Student: What is the target?

Tutor: A bacterial PhnB-like domain-containing protein, or possibly one domain of it.

Student: Here is the target's sequence: MAKVSIYLNFMGNTEEAFNFYKLVFNTEFIGPIVRNKDFPTPEGMPAFSEEDKNKVMHICLPILGGVSIMGTDMLESMGHKLVVGNNTTINLEPDSKEETDRLYNLLSQGATECAPMSQQFWGYWGVCLDKFGIRWMFNFPNPQ

And the starting binder, a 63-residue minibinder: SAPGVVLSDEQKVELANILGGIPYLRRFMEMVFERRDSGEITEEEAEERVLDAARHLYLLLNQ

Predicted structure:
């Protein structure tokens, strides 16, 4: 069975972001939060610093339509770099106008690059770059 | 702590894919494959090192 999932990168605030998304999407994590310190250091790899050991190695949350988001903290100490760009957007098409508004209102808290929800010729539409650097788009189609 | 878990073929693929999504563990996999490519370790040894990491992840996810 074909499926898609989304793996998101954060620079140290994955847990905060996913606790927020859990409230937004009203779902539960799949499995426990795996922290760097929980994973035995593989041969040849540097050990995690005290700063990094409590950061999130892996977390998983269902959002909509059988799709899950996953998250991991990138590690500045290991030369990882986070770039927040404009070339990827997660599109959400909830089951009602009310749920579409609810999701926009929550995800847009502290967001930038917002187009507030408004009626367009193709549907009730909006977009935001959320406070954790994830871009969301929202559409609820016009009634038939 | 030594993994005694027998993973199905589907679990091996899923867990190895998750390892590749985590930059720290992706670097580990790259190092293992570089050692294989140089002849320092065999293909079988490289696969077992990656599967060992996958077993550890499985145990953590199912706690």
């Amino acid at each position: 069975m074909a499926k898609v999932s989304i793996y998101l990168n954060f620079m140290g605030n994955t847990e905060e972001a996913f606790n927020f998304y859990k409230l937004v999407f009203n779902t539960e994590f799949i499995g426990p939060i795996v922290r760097n310190k929980d994973f035995p250091t593989p041969e040849g790899m540097p050990a995690f610093s005290e700063e990094d050991k409590n950061k999130v190695m892996h977390i998983c949350l269902p959002i909509l339509g059988g799709v899950s988001i996953m998250g991991t903290d990138m590690l500045e100490s290991m030369g990882h770099k986070l770039v927040v760009g404009n070339n990827t957007t997660i599109n959400l098409e909830p089951d009602s106008k009310e749920e579409t508004d609810r999701l926009y209102n929550l995800l847009s808290q502290g967001a930038t690059e917002c187009a507030p929800m408004s009626q367009q010729f193709w549907g009730y539409w909006g977009v935001c770059l959320d406070k954790f650097g994830i871009r969301w788009m929202f559409n609820f189609p016009n009634p038939q | 702590s030594a993994p005694g878990v027998v993973l199905s073929d589907e679990q091996k693929v899923e867990l190895a894919n998750i390892l590749g999504g985590i930059p720290y563990l992706r670097r580990f996999m790259e190092m293992v494959f570089e050692r294989r490519d140089s002849g320092e370790i065999t293909e079988e040894e490289a696969e077992e090192r990656v599967l060992d990491a996958a077993r550890h992840l499985y145990l953590l996810l199912n706690q």

Where do they meet?

Tutor: Largely along the target's stretch from Val34 to Phe48, rich in nonpolar residues, and beside Met57 and His58. All structures and outcomes here come from computation, with nothing measured in an assay. Each variant carries mutations in the binder and is compared with the template, the best design so far.

Student: Is Phe28→Lys with Arg49→Tyr a stronger binder, a weaker one, or no change?

Tutor: A much weaker binder, as predicted. Phe28 rests on the target's Pro42 and Met45, and Arg49 forms a salt bridge with its Glu43. The variant has no reliable pose. Putting charge on a nonpolar patch and removing an ion pair could each contribute.

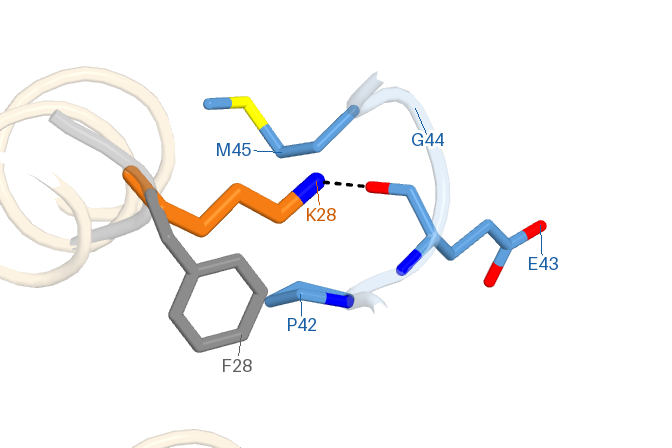
Phe28→Lys near target Pro42 and Met45, with the old side chain gray, the new one orange and target residues blue. These views use one predicted model apiece and draw its polar contacts as dashes; only those that persist from model to model count as bonds in the text.

Student: Is Ile22→Glu with Arg35→Ile a gain or a loss?

Tutor: Seemingly a large loss in predicted binding. Ile22, in a binder loop, touches target Met57, while Arg35 only grazes target Glu43 and Gly44. The variant cannot be placed confidently. Burying a carboxylate beside methionine may be the larger cost.

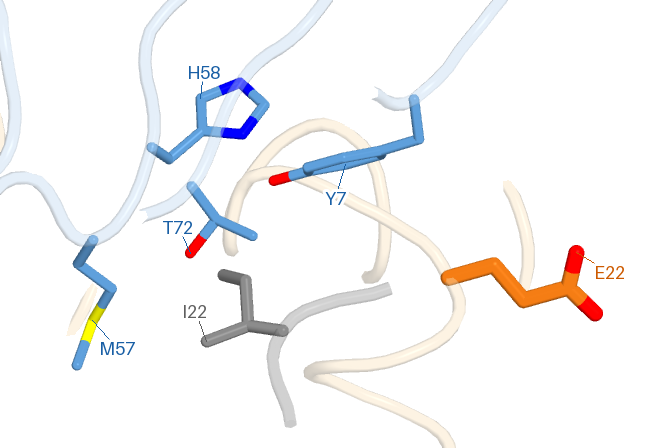
Ile22→Glu near target Met57 and Thr72, with the variant laid onto the earlier design's pose.

Student: Characterise the effect of Phe28→Arg with Met31→Thr.

Tutor: Very unfavourable: predicted binding suffers. Both sit in the binder's second helix, covering the target's Pro42, Gly44 and Met45, and no dependable pose survives. Charge at position 28 is again a suspect, though again it has company.

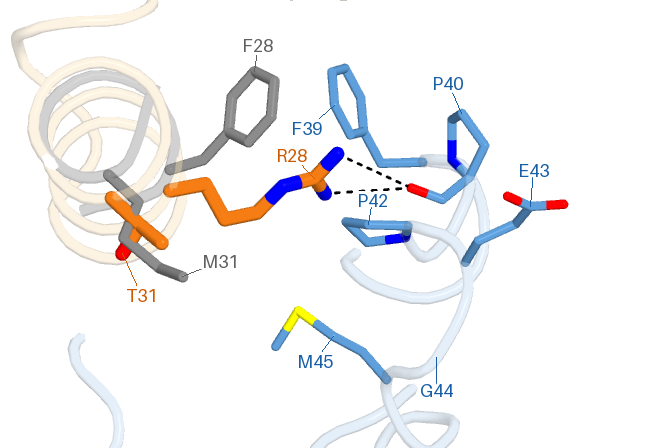
Phe28→Arg and Met31→Thr near target Pro42, Gly44 and Met45.

Student: How do Met31→Asn and Ala53→Ile change affinity?

Tutor: They probably leave it about unchanged in the model. Asn31 gives up methionine's contact with target Gly44 and just brushes Met45. The larger Ile53, in the third helix, settles against target Phe39 and Pro42, and binder Arg35 pairs with target Glu43. Losses and gains may cancel, and the starting design stays the template.

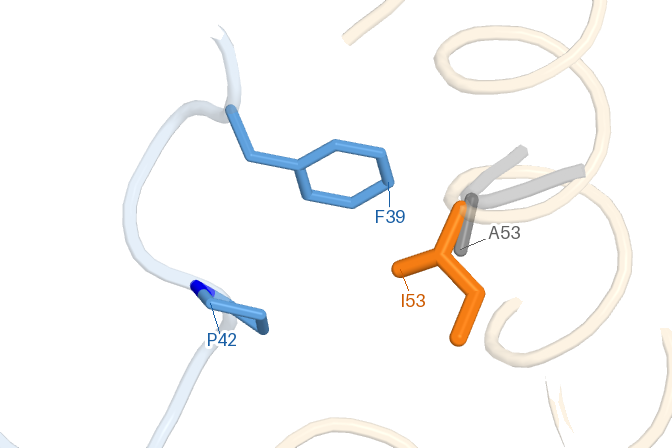
Ala53→Ile beside target Phe39 and Pro42.

Student: Is the variant with Ile22→Leu and Pro23→Asp a stronger binder?

Tutor: No, it's predicted to be far weaker. The original pair touches the target's Met57 and His80, whereas the variant's placement is uncertain. Proline restrains the backbone at the start of the second helix, so losing it might matter, but leucine's different branching could too.

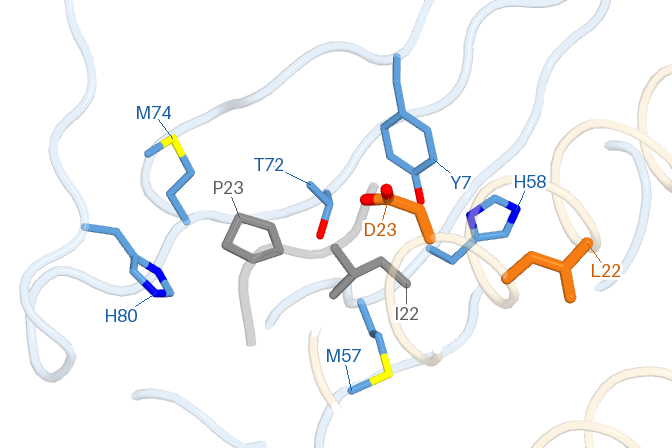
Ile22→Leu and Pro23→Asp near target Met57 and His80, with the variant laid onto the earlier design's pose.

Student: Pick the word for Tyr24→Leu with Leu61→Tyr: stronger or weaker?

Tutor: Weaker, by a wide predicted margin. Tyr24 nestles among the target's Pro42, Met45, Pro46, Phe48 and Met78, and hydrogen-bonds to the Pro46 backbone. Leucine has neither its reach nor its hydroxyl. Tyrosine at 61 might also crowd target Val34, which Leu61 touches, but without a trustworthy pose these remain inferences.

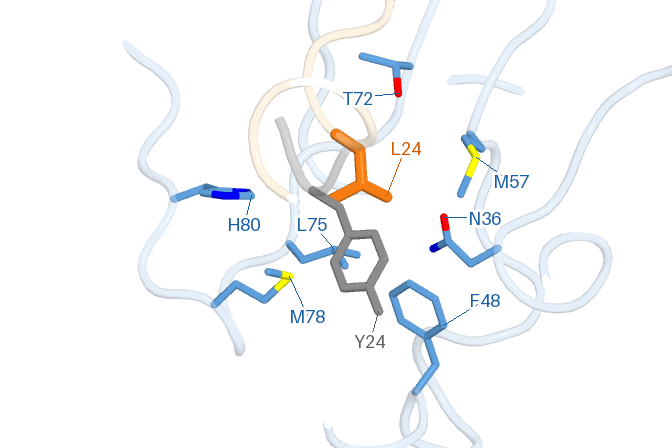
Tyr24→Leu near target Phe48, Leu75 and Met78.

Student: Sort Gly21→Ala with Phe28→Trp: stronger, weaker, or no change?

Tutor: A stronger binder in the prediction, so this becomes the template. Ala21's methyl group meets target Tyr7, which glycine hardly reached, and alanine generally steadies a helix. Trp28 keeps target Pro42 and Met45 while offering a broader ring. Binder Leu19 also meets target Phe39. Either mutation could carry the gain.

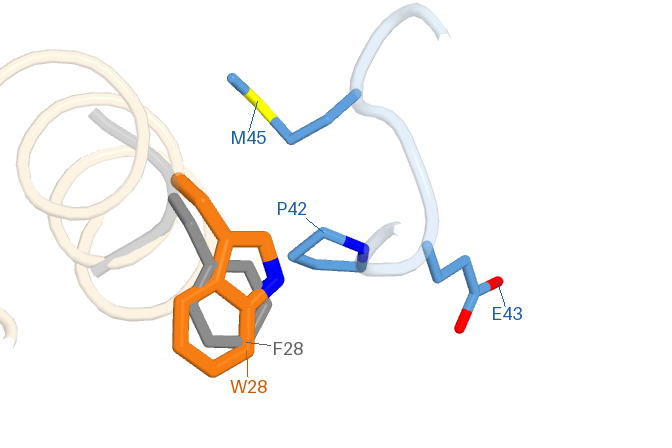
Phe28→Trp beside target Pro42 and Met45.

Student: Is Leu25→Tyr with Gln63→Arg a gain or a loss?

Tutor: A predicted gain, and both are carried forward. Tyr25 retains leucine's contacts with target Phe39 and Met57 and extends to Pro42. At the binder's tail, Gln63 only skimmed target Pro32. Arg63 lies against it, hydrogen-bonds to the Ile33 backbone and forms a salt bridge with Asp38. Both longer side chains plausibly help.

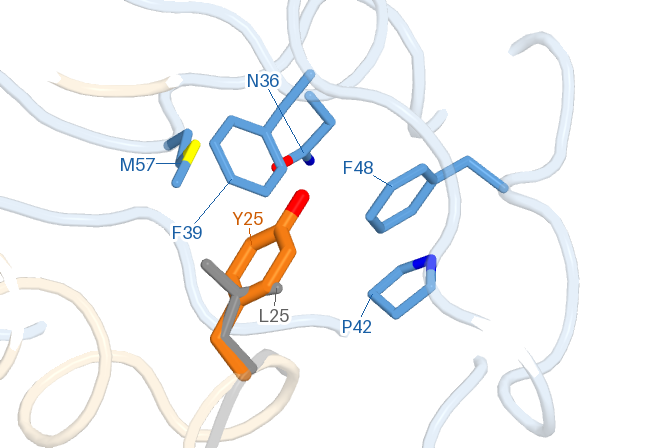
Leu25→Tyr among target Phe39, Pro42 and Met57.

Student: Characterise the effect of Ala21→Lys with Tyr25→Trp.

Tutor: Neutral: predicted binding is essentially unaltered, so the template stands. Lys21 still touches target Tyr7, presumably through its hydrocarbon stem, and Trp25 covers the same target residues as tyrosine. Elsewhere some contacts form and others lapse. Both positions seem to have room for more bulk, with no evident reward.

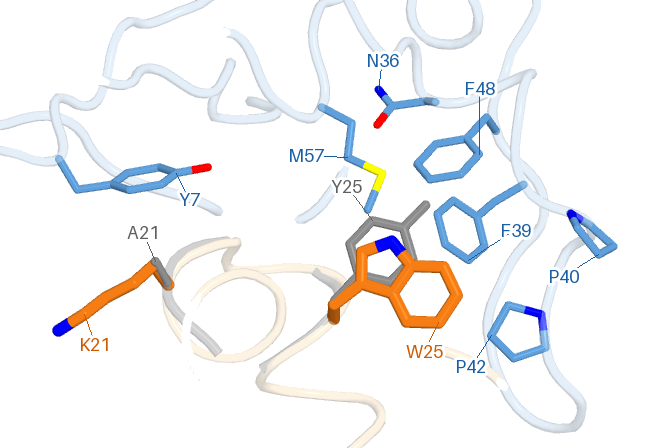
Tyr25→Trp and Ala21→Lys near target Phe39, Met57 and Tyr7.

Student: How do Ala53→Glu and Arg63→Leu change affinity?

Tutor: They probably lower it sharply, by the prediction. Ala53 sits against target Phe39 in the template, but Glu53 scarcely reaches it. Leu63 has no lasting target contact, losing arginine's salt bridge and hydrogen bond. An acid beside an aromatic face and a detached tail could both hurt.

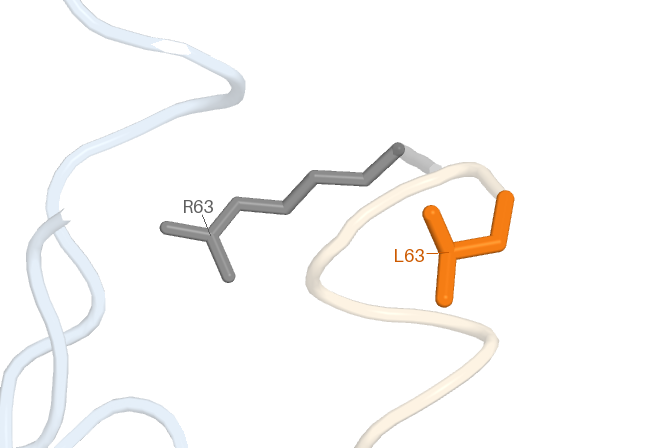
Arg63→Leu, with the old binder laid onto the new pose and no target residue close enough to be drawn.

Student: Is the variant with Leu19→Val and Leu61→Ile a stronger binder?

Tutor: No, it's modelled as weaker. Leu19, in the first helix, lightly touches target Phe39 and Met57, and the shorter valine falls away from them. Ile61 trades target Val34 for His58. Both newcomers also branch close to the backbone, which can suit helices less well.

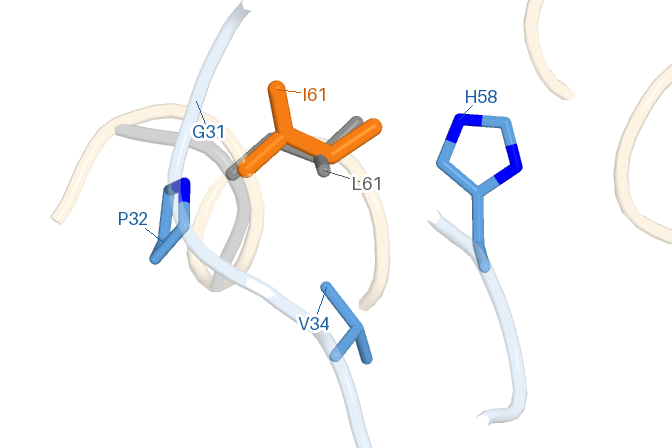
Leu61→Ile near target Val34 and His58.

Student: Stronger or weaker for Val6→Glu with Tyr24→His?

Tutor: Much weaker, the prediction says. Position 6 has no persistent target contact either way, so suspicion falls on 24. Histidine keeps the target's Met45, Phe48 and Met78 and picks up Leu75 and His80, but loses Pro42 and the hydrogen bond to Pro46. Binder Arg27 and Met31 also lose their hold on target Met45 and Gly44. Tyrosine may be securing that whole loop.

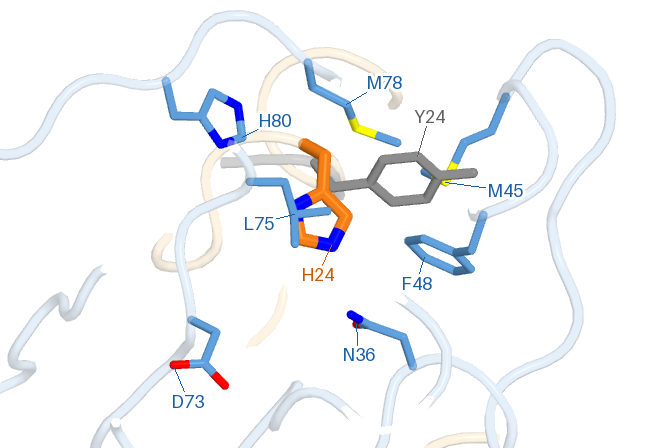
Tyr24→His among target Met45, Phe48, Met78 and His80.

Student: Which bin for Leu19→Phe with Ile22→Asn: stronger, weaker, or no change?

Tutor: A stronger binder as computed, and the new template. Phe19 presses on target Phe39 and Met57, which leucine only grazed. Asn22 gives up isoleucine's contacts with target Tyr7 and Met57 but hydrogen-bonds to Thr72 and the Asp73 backbone. Binder Tyr25 and Ala21 gain hydrogen bonds to target Asn36 and Asn9. A short neutral amide may fit at 22 where glutamate would not, though Phe19 could explain the gain too.

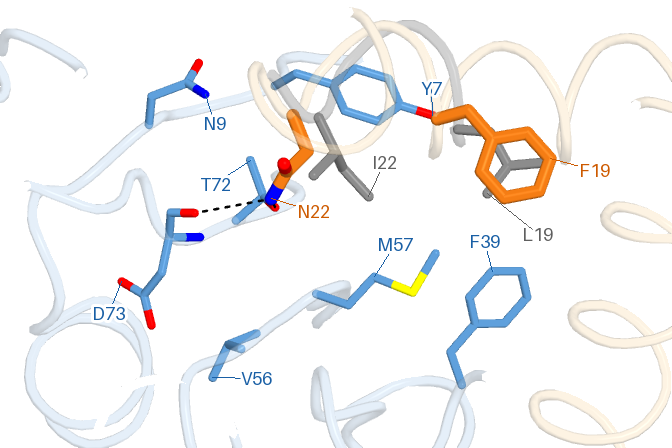
Ile22→Asn and Leu19→Phe near target Thr72, Asp73, Phe39 and Met57.

Student: Is His56→Lys with Leu60→Ile a gain or a loss?

Tutor: Seemingly a gain in predicted binding, so both enter the template. Lys56 touches target Phe39 and Pro40 less than histidine did, and Ile60 keeps leucine's partners, target Val34, Asp38 and Phe39. Binder Tyr24 shifts from target Pro42 to Pro46. These contacts don't explain the improvement.

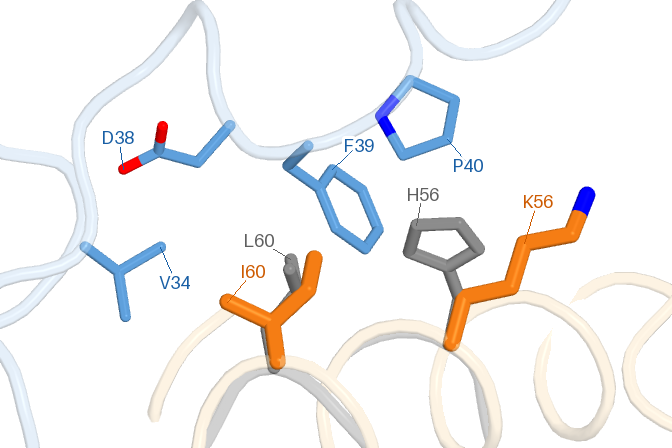
Leu60→Ile and His56→Lys near target Val34, Asp38, Phe39 and Pro40.

Student: Characterise the effect of Glu14→Asp with Phe19→Ile.

Tutor: Unfavourable: modelled binding suffers. Asp14 preserves glutamate's salt bridge with target Lys3. Ile19 keeps target Phe39 but loses Met57, and binder Asn17 leaves target Tyr7. The likeliest reading is that isoleucine cannot span what the phenyl ring does.

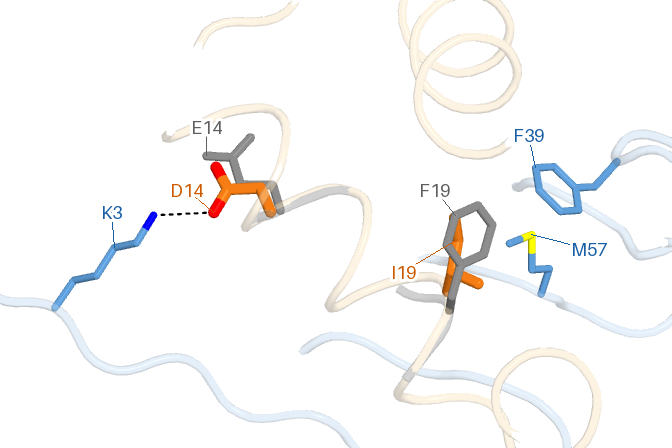
Phe19→Ile and Glu14→Asp near target Phe39, Met57 and Lys3.

Student: How do Phe19→Tyr and Leu57→Ile change affinity?

Tutor: The model suggests they lower it. Binder Ile57 touches target Phe39 and Met57, just as leucine does. Tyr19 keeps Met57 but loses Phe39, as does binder Tyr25. The added hydroxyl may sit poorly in this nonpolar cluster, although the branching at 57 could also disturb it.

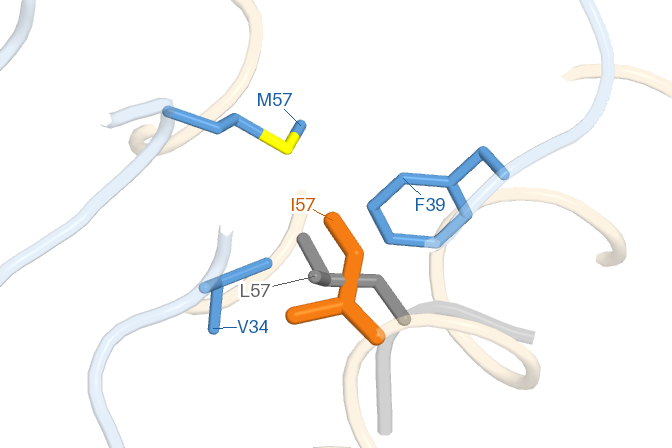
Leu57→Ile beside target Phe39 and Met57.

Student: Is the variant with Pro3→Glu and Asn17→Glu a stronger binder?

Tutor: No, it's expected to bind about as well, and the template is kept. Position 3 makes no sustained target contact before or after. Glu17 loosens asparagine's contact with target Tyr7, while binder Ile18 gains target Met57. These peripheral positions appear to tolerate an acid.

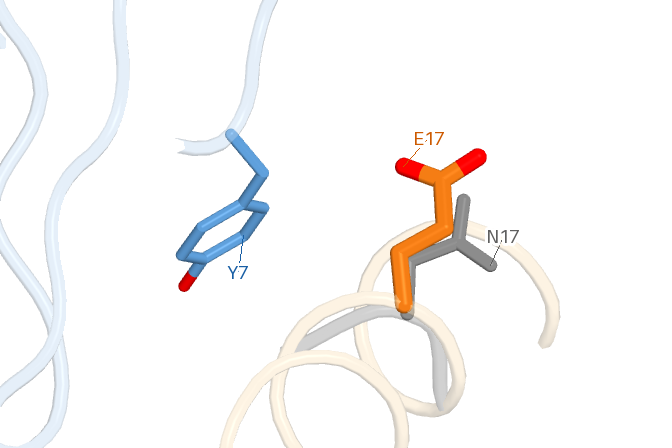
Asn17→Glu beside target Tyr7.

Student: Which design is best overall?

Tutor: The one combining Leu19→Phe, Gly21→Ala, Ile22→Asn, Leu25→Tyr, Phe28→Trp, His56→Lys, Leu60→Ile and Gln63→Arg. It has a confidently modelled interface and is predicted to bind far better than the start.

Its sequence is: SAPGVVLSDEQKVELANIFGANPYYRRWMEMVFERRDSGEITEEEAEERVLDAARKLYLILNR

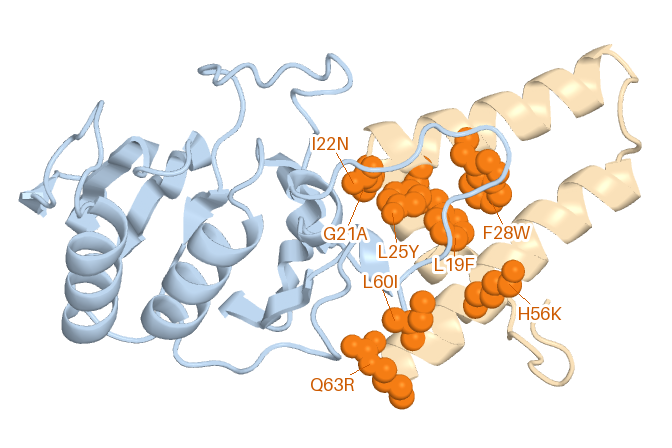
The whole final complex, with the target pale blue, the binder pale orange and side chains that differ from the start as orange spheres.

Student: So what does this target want from a binder?

Tutor: The predictions favor an aromatic core, though the mutations came in pairs, so individual roles are inferred. Binder Phe19 and Tyr25, supported by Leu57, cover the target's Phe39 and Met57, and tryptophan also seems acceptable at 25. Trp28 covers target Pro42 and Met45. Tyr24 fills the space by target Phe48 and Met78 and hydrogen-bonds to the Pro46 backbone. Aliphatic Ile60 and Leu61 meet target Val34.

Around that core, they favor Ala21 against target Tyr7, Asn22 bonding to target Thr72 and Asp73, Pro23 by target His80, and acids at 10 and 14 facing target Lys3. Arginine is favored at 63, although in the final model it retains only its contact with target Pro32.

They argue against positive charge at 28, acids at 22, 23 or 53, leucine or histidine at 24, leucine at 63, and valine, isoleucine or tyrosine at 19.